Sequence changes in a nanobody modelled against a bacterial GrpB family protein

The starting design was a nanobody (VHH) that lay against a bacterial GrpB family protein, using CDR3 and one face of its framework. All structures were generated by modelling, and effects on binding were predicted from interface scores, not measured. Residues are numbered sequentially along each chain, not by an antibody scheme.

Target: MAELFHLRDVPRAQLDAERDRVLARLRSALPPAADAREVGSTAIPTLPGKGDLDLLVRAPAPAFDATRAALDALFPRDPQQLSCADYQGYRVPSPLGLDIAIQLTVLDGRWDDFLPFLDALRTDPDLLARYAALKRAWDGRPMDAYREAKAAFIRAALAAQRARRSADQRPSRSRRSPQTGPSSAAST

Starting nanobody: QVQLQESGGGLVQAGDSLRLSCAASGRTDSIYLMGWFRQAPGKEREFVAGIQWSDGIAHYADFVKGRFTISRDNVKNTVYLQMNSLKPEDTAVYYCAATLNGLGPPKFRDSGYWGQGTQVTVSS

Here is the predicted structure of the unmutated complex.
Amino acid sequence: MAELFHLRDVPRAQLDAERDRVLARLRSALPPAADAREVGSTAIPTLPGKGDLDLLVRAPAPAFDATRAALDALFPRDPQQLSCADYQGYRVPSPLGLDIAIQLTVLDGRWDDFLPFLDALRTDPDLLARYAALKRAWDGRPMDAYREAKAAFIRAALAAQRARRSADQRPSRSRRSPQTGPSSAAST
Amino acid sequence: QVQLQESGGGLVQAGDSLRLSCAASGRTDSIYLMGWFRQAPGKEREFVAGIQWSDGIAHYADFVKGRFTISRDNVKNTVYLQMNSLKPEDTAVYYCAATLNGLGPPKFRDSGYWGQGTQVTVSS
């Protein structure tokens, strides 16, 4: 098992040019309800990665089949990826030789978890720093072990996010108030 | 680590059936989805069927057209692929794959575990 994980330094201008080209084509061809955006490591410019460009297309359930048909007309399906009623992967040819993928999923469906993790990376500098450090620590090391470490990191981050959501769903508590000493319901 | 072992391949004639098995061992509590891919000579590996580990929901590639059925045995940590009405174009090495619950849809190529494969040959 000789496959190794390698970070790559793809010029930002090349990533941006290919992202913009493909997103423009998607936005002109897809149903208006579909959302298309850059995701993955390249969506955060300071985050290291393999230099692959990942795009996410989210469609509400009623628009999924029409969105898939539009994508089928534009790009080849990725035969090496899951294919089912609520997900389809695509490969996008790149004149610059970049590895470009589109992932089509149902909005708020079972696969629609990537954006909460991306938002967490964007708003939590400590989480971002730890994730970047993980990727740098595995550069040049076995891919299978990297996959294990990456999956464990992501799972822990998503579990912590779910735990915070569950805690926030408890019944309303008194807000803190500066006036009542031991507890305050008026504080924001 | 997850380890996967396929079995059940062989040589059959067109119209025959085969049942493939894949036993998972090691850290199987992290598996989210298991399934089958195949690779014919000179072609890229392609998705055949997958099953969600927790609830048993199955997914199939379009070319299967109801000829194959994926199932699982939670006690044995095993998935099966029942292949009926086999055609010469089904000739390939069949690989078992598993993926971990991660960010977004699983990308087997970059984040999956793979078995060593089992040969299925369908003669006309």

Binder Phe37 and Phe47 rested on the target loop spanning Pro79 to Cys84, and CDR1 Tyr32 met target Trp111. In CDR3, Lys107 and Asp110 formed salt bridges with target Asp54 and Lys50, while Tyr113 hydrogen-bonded to Glu148 on a target helix. This design was the first baseline.

1. The CDR3 mutant L100V with R109M was inferior to the baseline by the score. Leu100 had grazed the target helix, and Arg109 had sat near the like-charged target Arg91. Removing that repulsion might have helped, but the mutant could not be placed reliably, leaving the cause unclear.

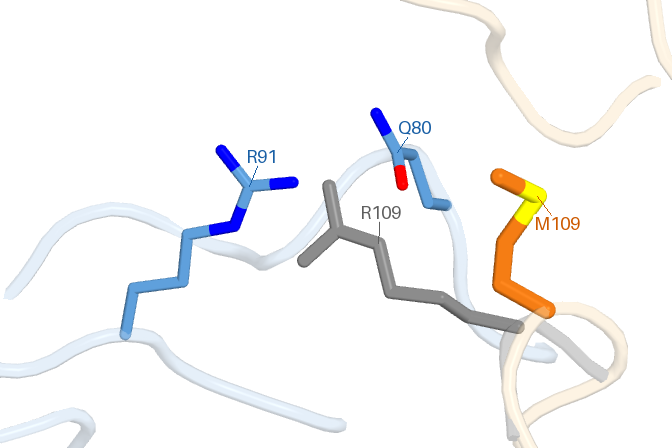
R109M laid onto the baseline pose near target Gln80 and Arg91, with the old side chain gray, the new one orange and target residues blue. These views use one predicted model apiece and draw its polar contacts as dashes; some don't hold up in repeat predictions, and the text doesn't count them.

2. Y32D with R109Y was expected to reduce affinity. Asp32 traded the aromatic contact with target Trp111 for a salt bridge to target Arg110, and Tyr109 found no consistent partner. The binder shifted, losing the hydrogen bond from its Gln1 to target Glu148 and the salt bridge from its Asp62 to target Arg77.

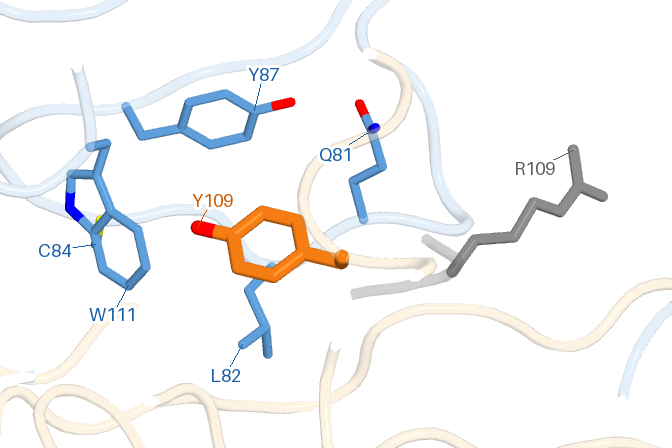
R109Y, with the old binder laid onto the new pose, and target Gln81, Leu82, Cys84, Tyr87 and Trp111.

3. L103F with G104E, both in CDR3, scored about level with the baseline. Phe103 kept the contact with target Ile154 but left Asp113 and Phe117 for Arg155 and Leu158. Glu104 added a salt bridge to target Lys150. Gains and losses may have cancelled.

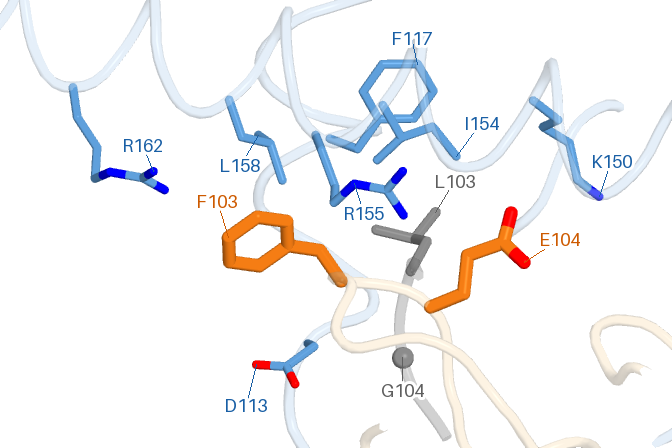
L103F and G104E with target Asp113, Phe117, Lys150, Ile154, Arg155 and Leu158.

4. F108D, in CDR3, was expected to reduce affinity sharply. Phe108 had only brushed target Gln80 and Gln81, and the mutant had no dependable placement. Such light contact hardly explained the loss, so the ring may have supported the CDR3 fold.

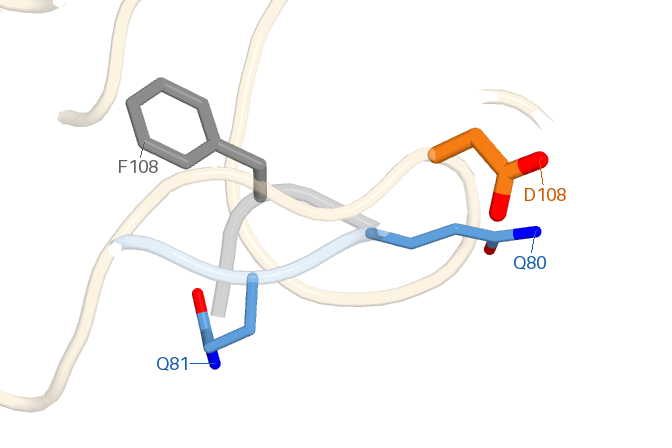
F108D laid onto the baseline pose beside target Gln80 and Gln81.

5. L103P left predicted affinity essentially unchanged. Proline gave up leucine's contacts with target Phe117 and Ile154 and only skimmed Asp113. The backbone hydrogen bond from binder Gly112 to target Arg147 also disappeared. Neither that bond nor the leucine's packing seemed essential.

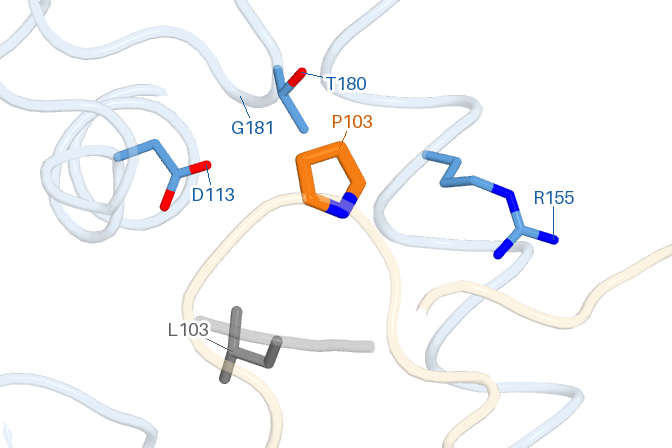
L103P, with the old binder laid onto the new pose, and target Asp113, Arg155, Thr180 and Gly181.

6. F108Q proved far inferior by the score. Glutamine could in principle hydrogen-bond to target Gln80 or Gln81, but no credible complex emerged. Since it is neutral, charge alone was unlikely to explain the trouble at this position.

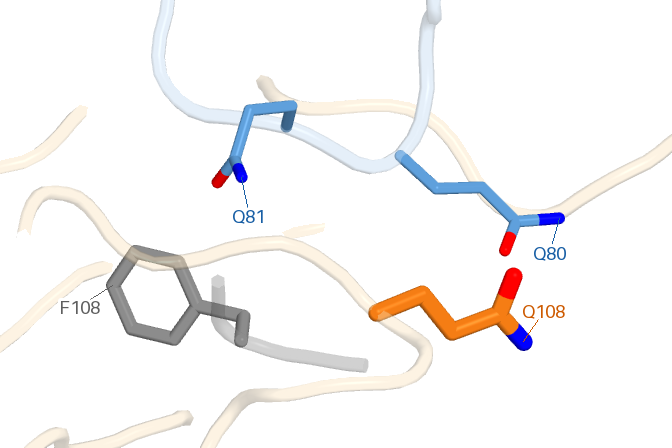
F108Q laid onto the baseline pose next to target Gln80 and Gln81.

7. With F108N, affinity was expected to fall, though less steeply than with aspartate or glutamine. The placement was again uncertain, consistent with a small polar amide being a poor substitute for a hydrophobic ring.

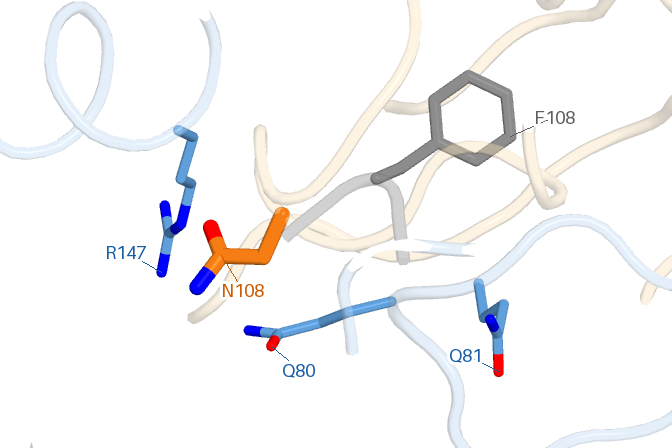
F108N with target Gln80, Gln81 and Arg147.

8. L33M in CDR1 with G112N in CDR3 was inferior by the score. Leu33 had rested against target Leu82, and the Gly112 backbone had bonded to target Arg147. The model did not settle on a binding mode, and neither change could be singled out.

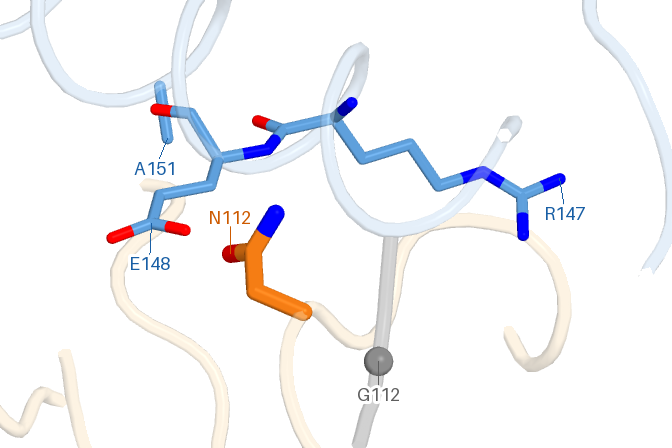
G112N with target Arg147, Glu148 and Ala151.

9. F108E was expected to reduce affinity. Glu108 did engage target Gln80, through packing and hydrogen bonds, but binder Asp110 and Gly112 lost their backbone bonds to target Arg147. The local gain apparently came at the expense of the neighbouring loop.

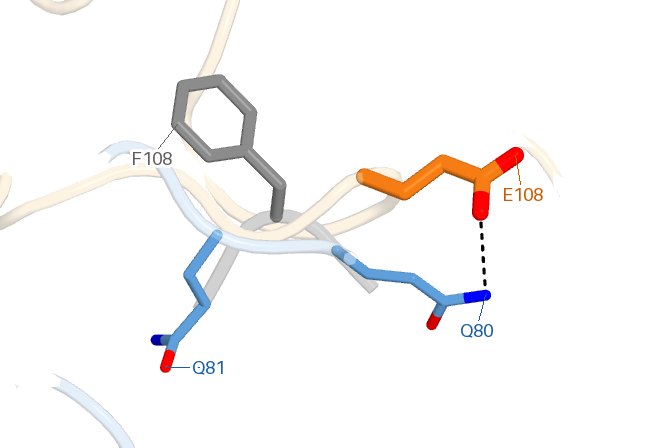
F108E beside target Gln80 and Gln81.

10. The score rated K107R with R109Y inferior to the baseline. Arg107 kept the positive charge but lay against target Gln81 and lost the salt bridge to Asp54, while Tyr109 leaned on target Gln80. Lysine's shape may have suited that bridge better, although the pairing left this open.

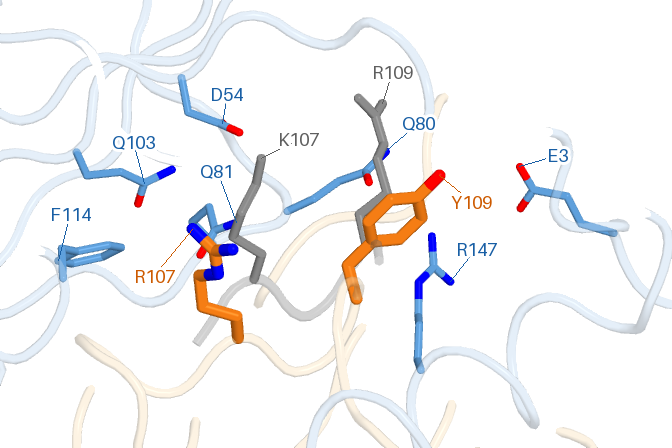
K107R and R109Y with target Asp54, Gln80, Gln81, Gln103, Phe114 and Arg147.

11. Y32F made no appreciable difference to the score. Phenylalanine sat against target Trp111 as tyrosine had, suggesting that the hydroxyl contributed little.

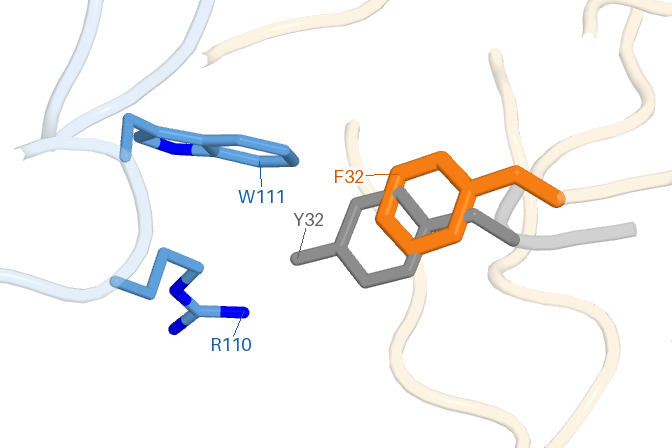
Y32F beside target Arg110 and Trp111.

12. A large drop in affinity was predicted for G112K. Gly112 had approached target Arg147 with its backbone, and the mutant yielded no trustworthy pose. As with asparagine, a side chain may have crowded the site or strained the loop, and lysine would also bring positive charge near the arginine.

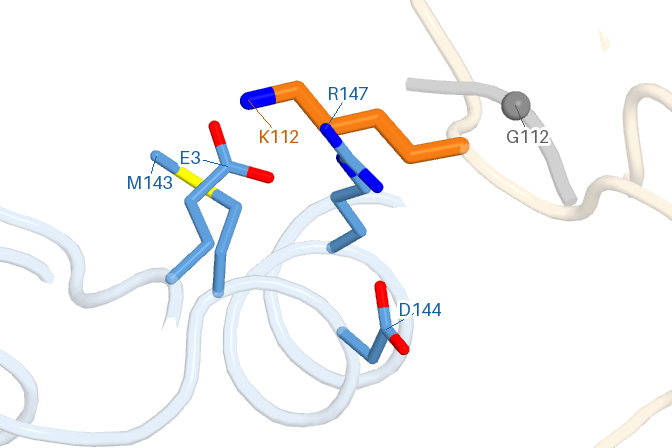
G112K laid onto the baseline pose, with target Met143, Asp144 and Arg147.

13. Y32R with F108I came out inferior by the score. Both aromatic rings were removed, including the one against target Trp111, and the resulting placement was unreliable. With both changes present, it remained unknown whether isoleucine alone could stand in for Phe108.

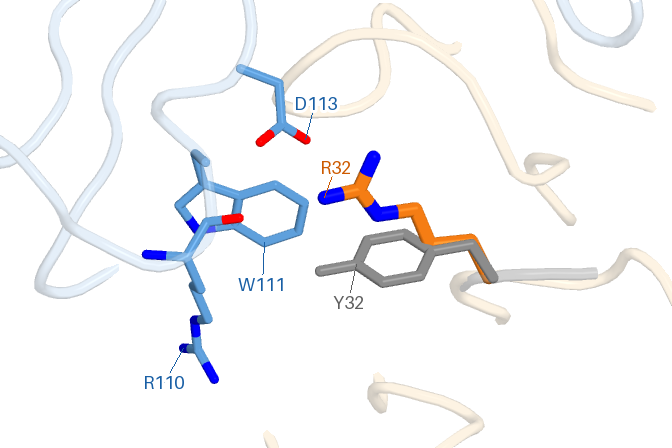
Y32R with target Arg110, Trp111 and Asp113.

14. D110Y with S111Y, both in CDR3, was expected to reduce affinity. Asp110 had paired with target Lys50 despite the nearby acidic Asp52, and Ser111 had lightly met target Arg147. No convincing pose was found, perhaps because the charge was lost or the rings were too bulky.

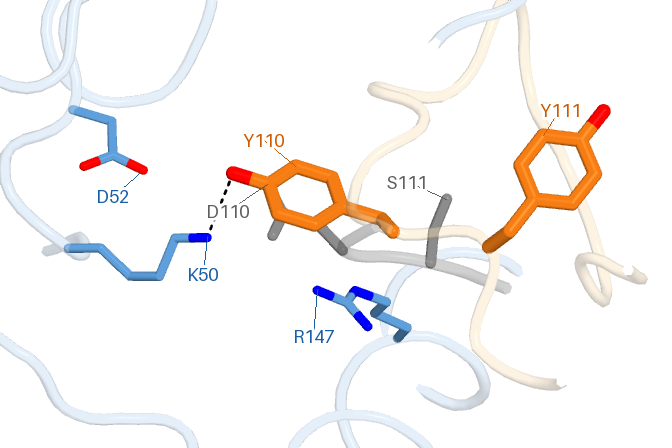
D110Y and S111Y with target Lys50, Asp52 and Arg147.

15. S30N in CDR1 with Y113P in CDR3 was inferior by the score. Asn30 gained a hydrogen bond to target Arg155, but Pro113 lost the one to Glu148 and made no lasting contact. Proline has no donor to offer that carboxylate, which may have outweighed the gain.

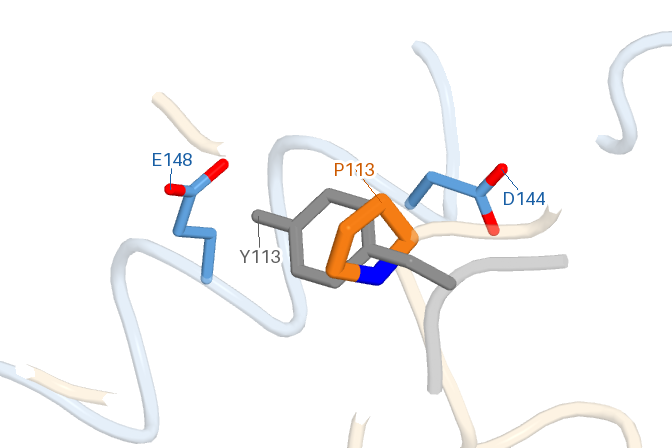
Y113P near target Asp144 and Glu148.

16. P105H with Y113R, both in CDR3, was expected to enhance affinity greatly, and this mutant became the baseline. Where tyrosine had hydrogen-bonded to target Glu148, Arg113 formed salt bridges with both Asp144 and Glu148, acids one helical turn apart. His105 left proline's site at target Tyr87 and Trp111 for Ser187, a doubtful contact in a probably flexible tail. Binder Asn101 also gained a backbone bond to target Arg155. The charge pairing offered the likeliest explanation, but neither change was tested alone.

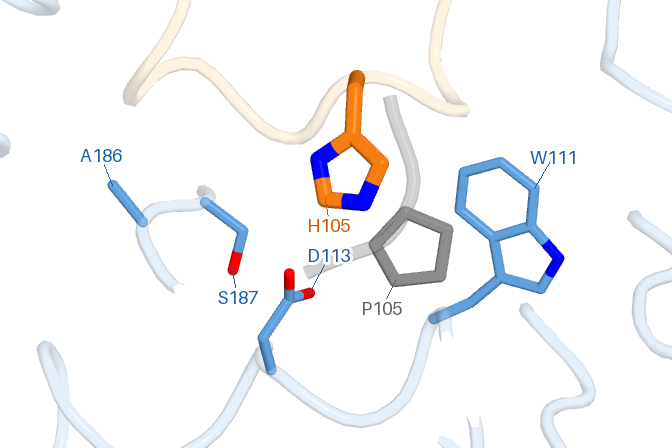
P105H, with the old binder laid onto the new pose, and target Trp111, Asp113, Ala186 and Ser187.

17. K107F with S111Y was inferior to the new baseline by the score. Phe107 lost lysine's salt bridge to target Asp54 and its contacts with Gln81, and only grazed Leu82. Binder Arg109 took over Asp54, and Tyr111 replaced Asp110 as a backbone partner of target Arg147. These exchanges seemingly did not make up for the lysine.

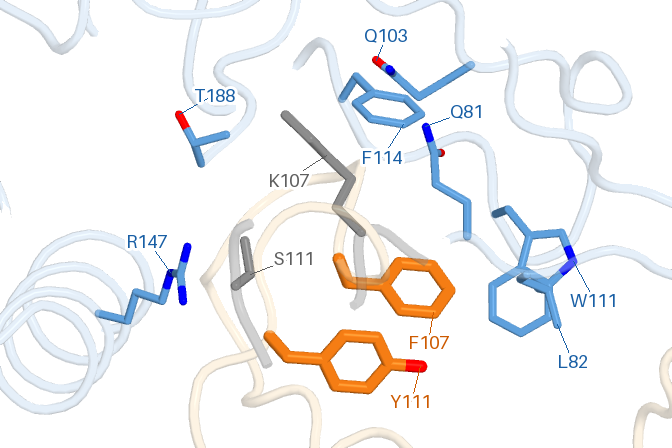
K107F and S111Y with target Gln81, Leu82, Gln103, Trp111, Phe114 and Arg147.

18. P106G, in CDR3, was superior by the score and was carried forward. Proline had lain against target Leu82 and Tyr87, whereas glycine formed a main-chain hydrogen bond with Leu82. Glycine has the amide hydrogen that proline lacks, and its flexibility probably let the loop settle. Binder His105 gained a bond to target Asp113, Phe108 reached target Leu82, and Arg109 bonded to target Gln81.

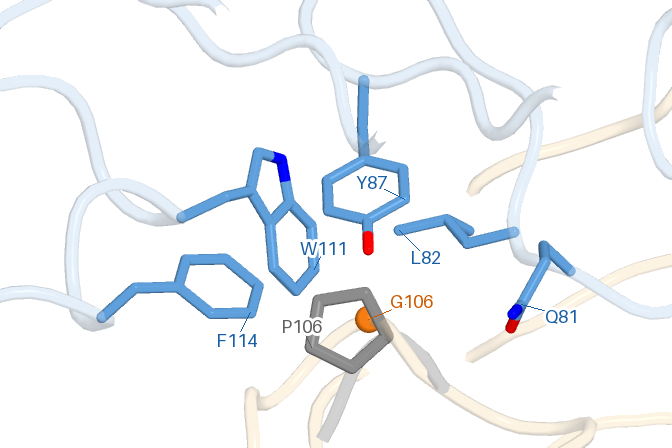
P106G with target Gln81, Leu82, Tyr87, Trp111 and Phe114.

The best design overall carried P105H, P106G and Y113R. It was far superior to the start by the score, and its interface was modelled with confidence.

Final nanobody: QVQLQESGGGLVQAGDSLRLSCAASGRTDSIYLMGWFRQAPGKEREFVAGIQWSDGIAHYADFVKGRFTISRDNVKNTVYLQMNSLKPEDTAVYYCAATLNGLGHGKFRDSGRWGQGTQVTVSS

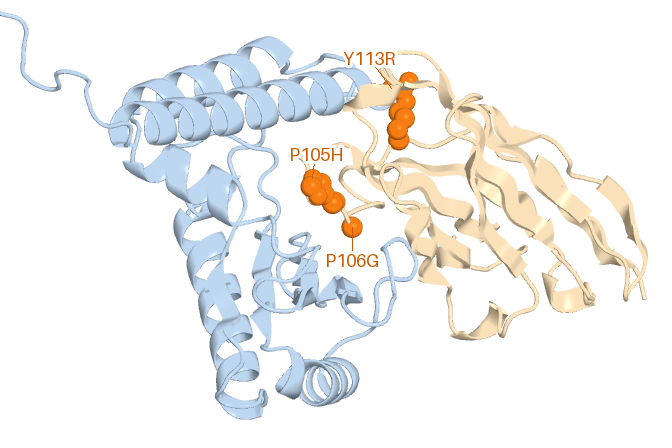
The final complex, with the target pale blue, the binder pale orange and the side chains that differ from the start as orange spheres.

For this target, the predictions favored a positive side chain at binder position 113, facing target Asp144 and Glu148, and lysine at 107, facing target Asp54. They favored glycine at 106 for main-chain pairing with target Leu82, alongside framework Phe37 and Phe47 on the same target loop. Target Trp111 suited an aromatic ring at binder position 32 and, in the final model, binder His105, which also bonded to target Asp113. Binder Arg109 ultimately paired with target Asp78 and Asp99 despite the nearby Arg91, and every mutant lacking it was inferior, though each carried a second change. Position 103 tolerated varied side chains. The predictions argued against polar or acidic replacements for Phe108, against adding a side chain at Gly112, and against accepting a new local contact at the cost of the surrounding interface.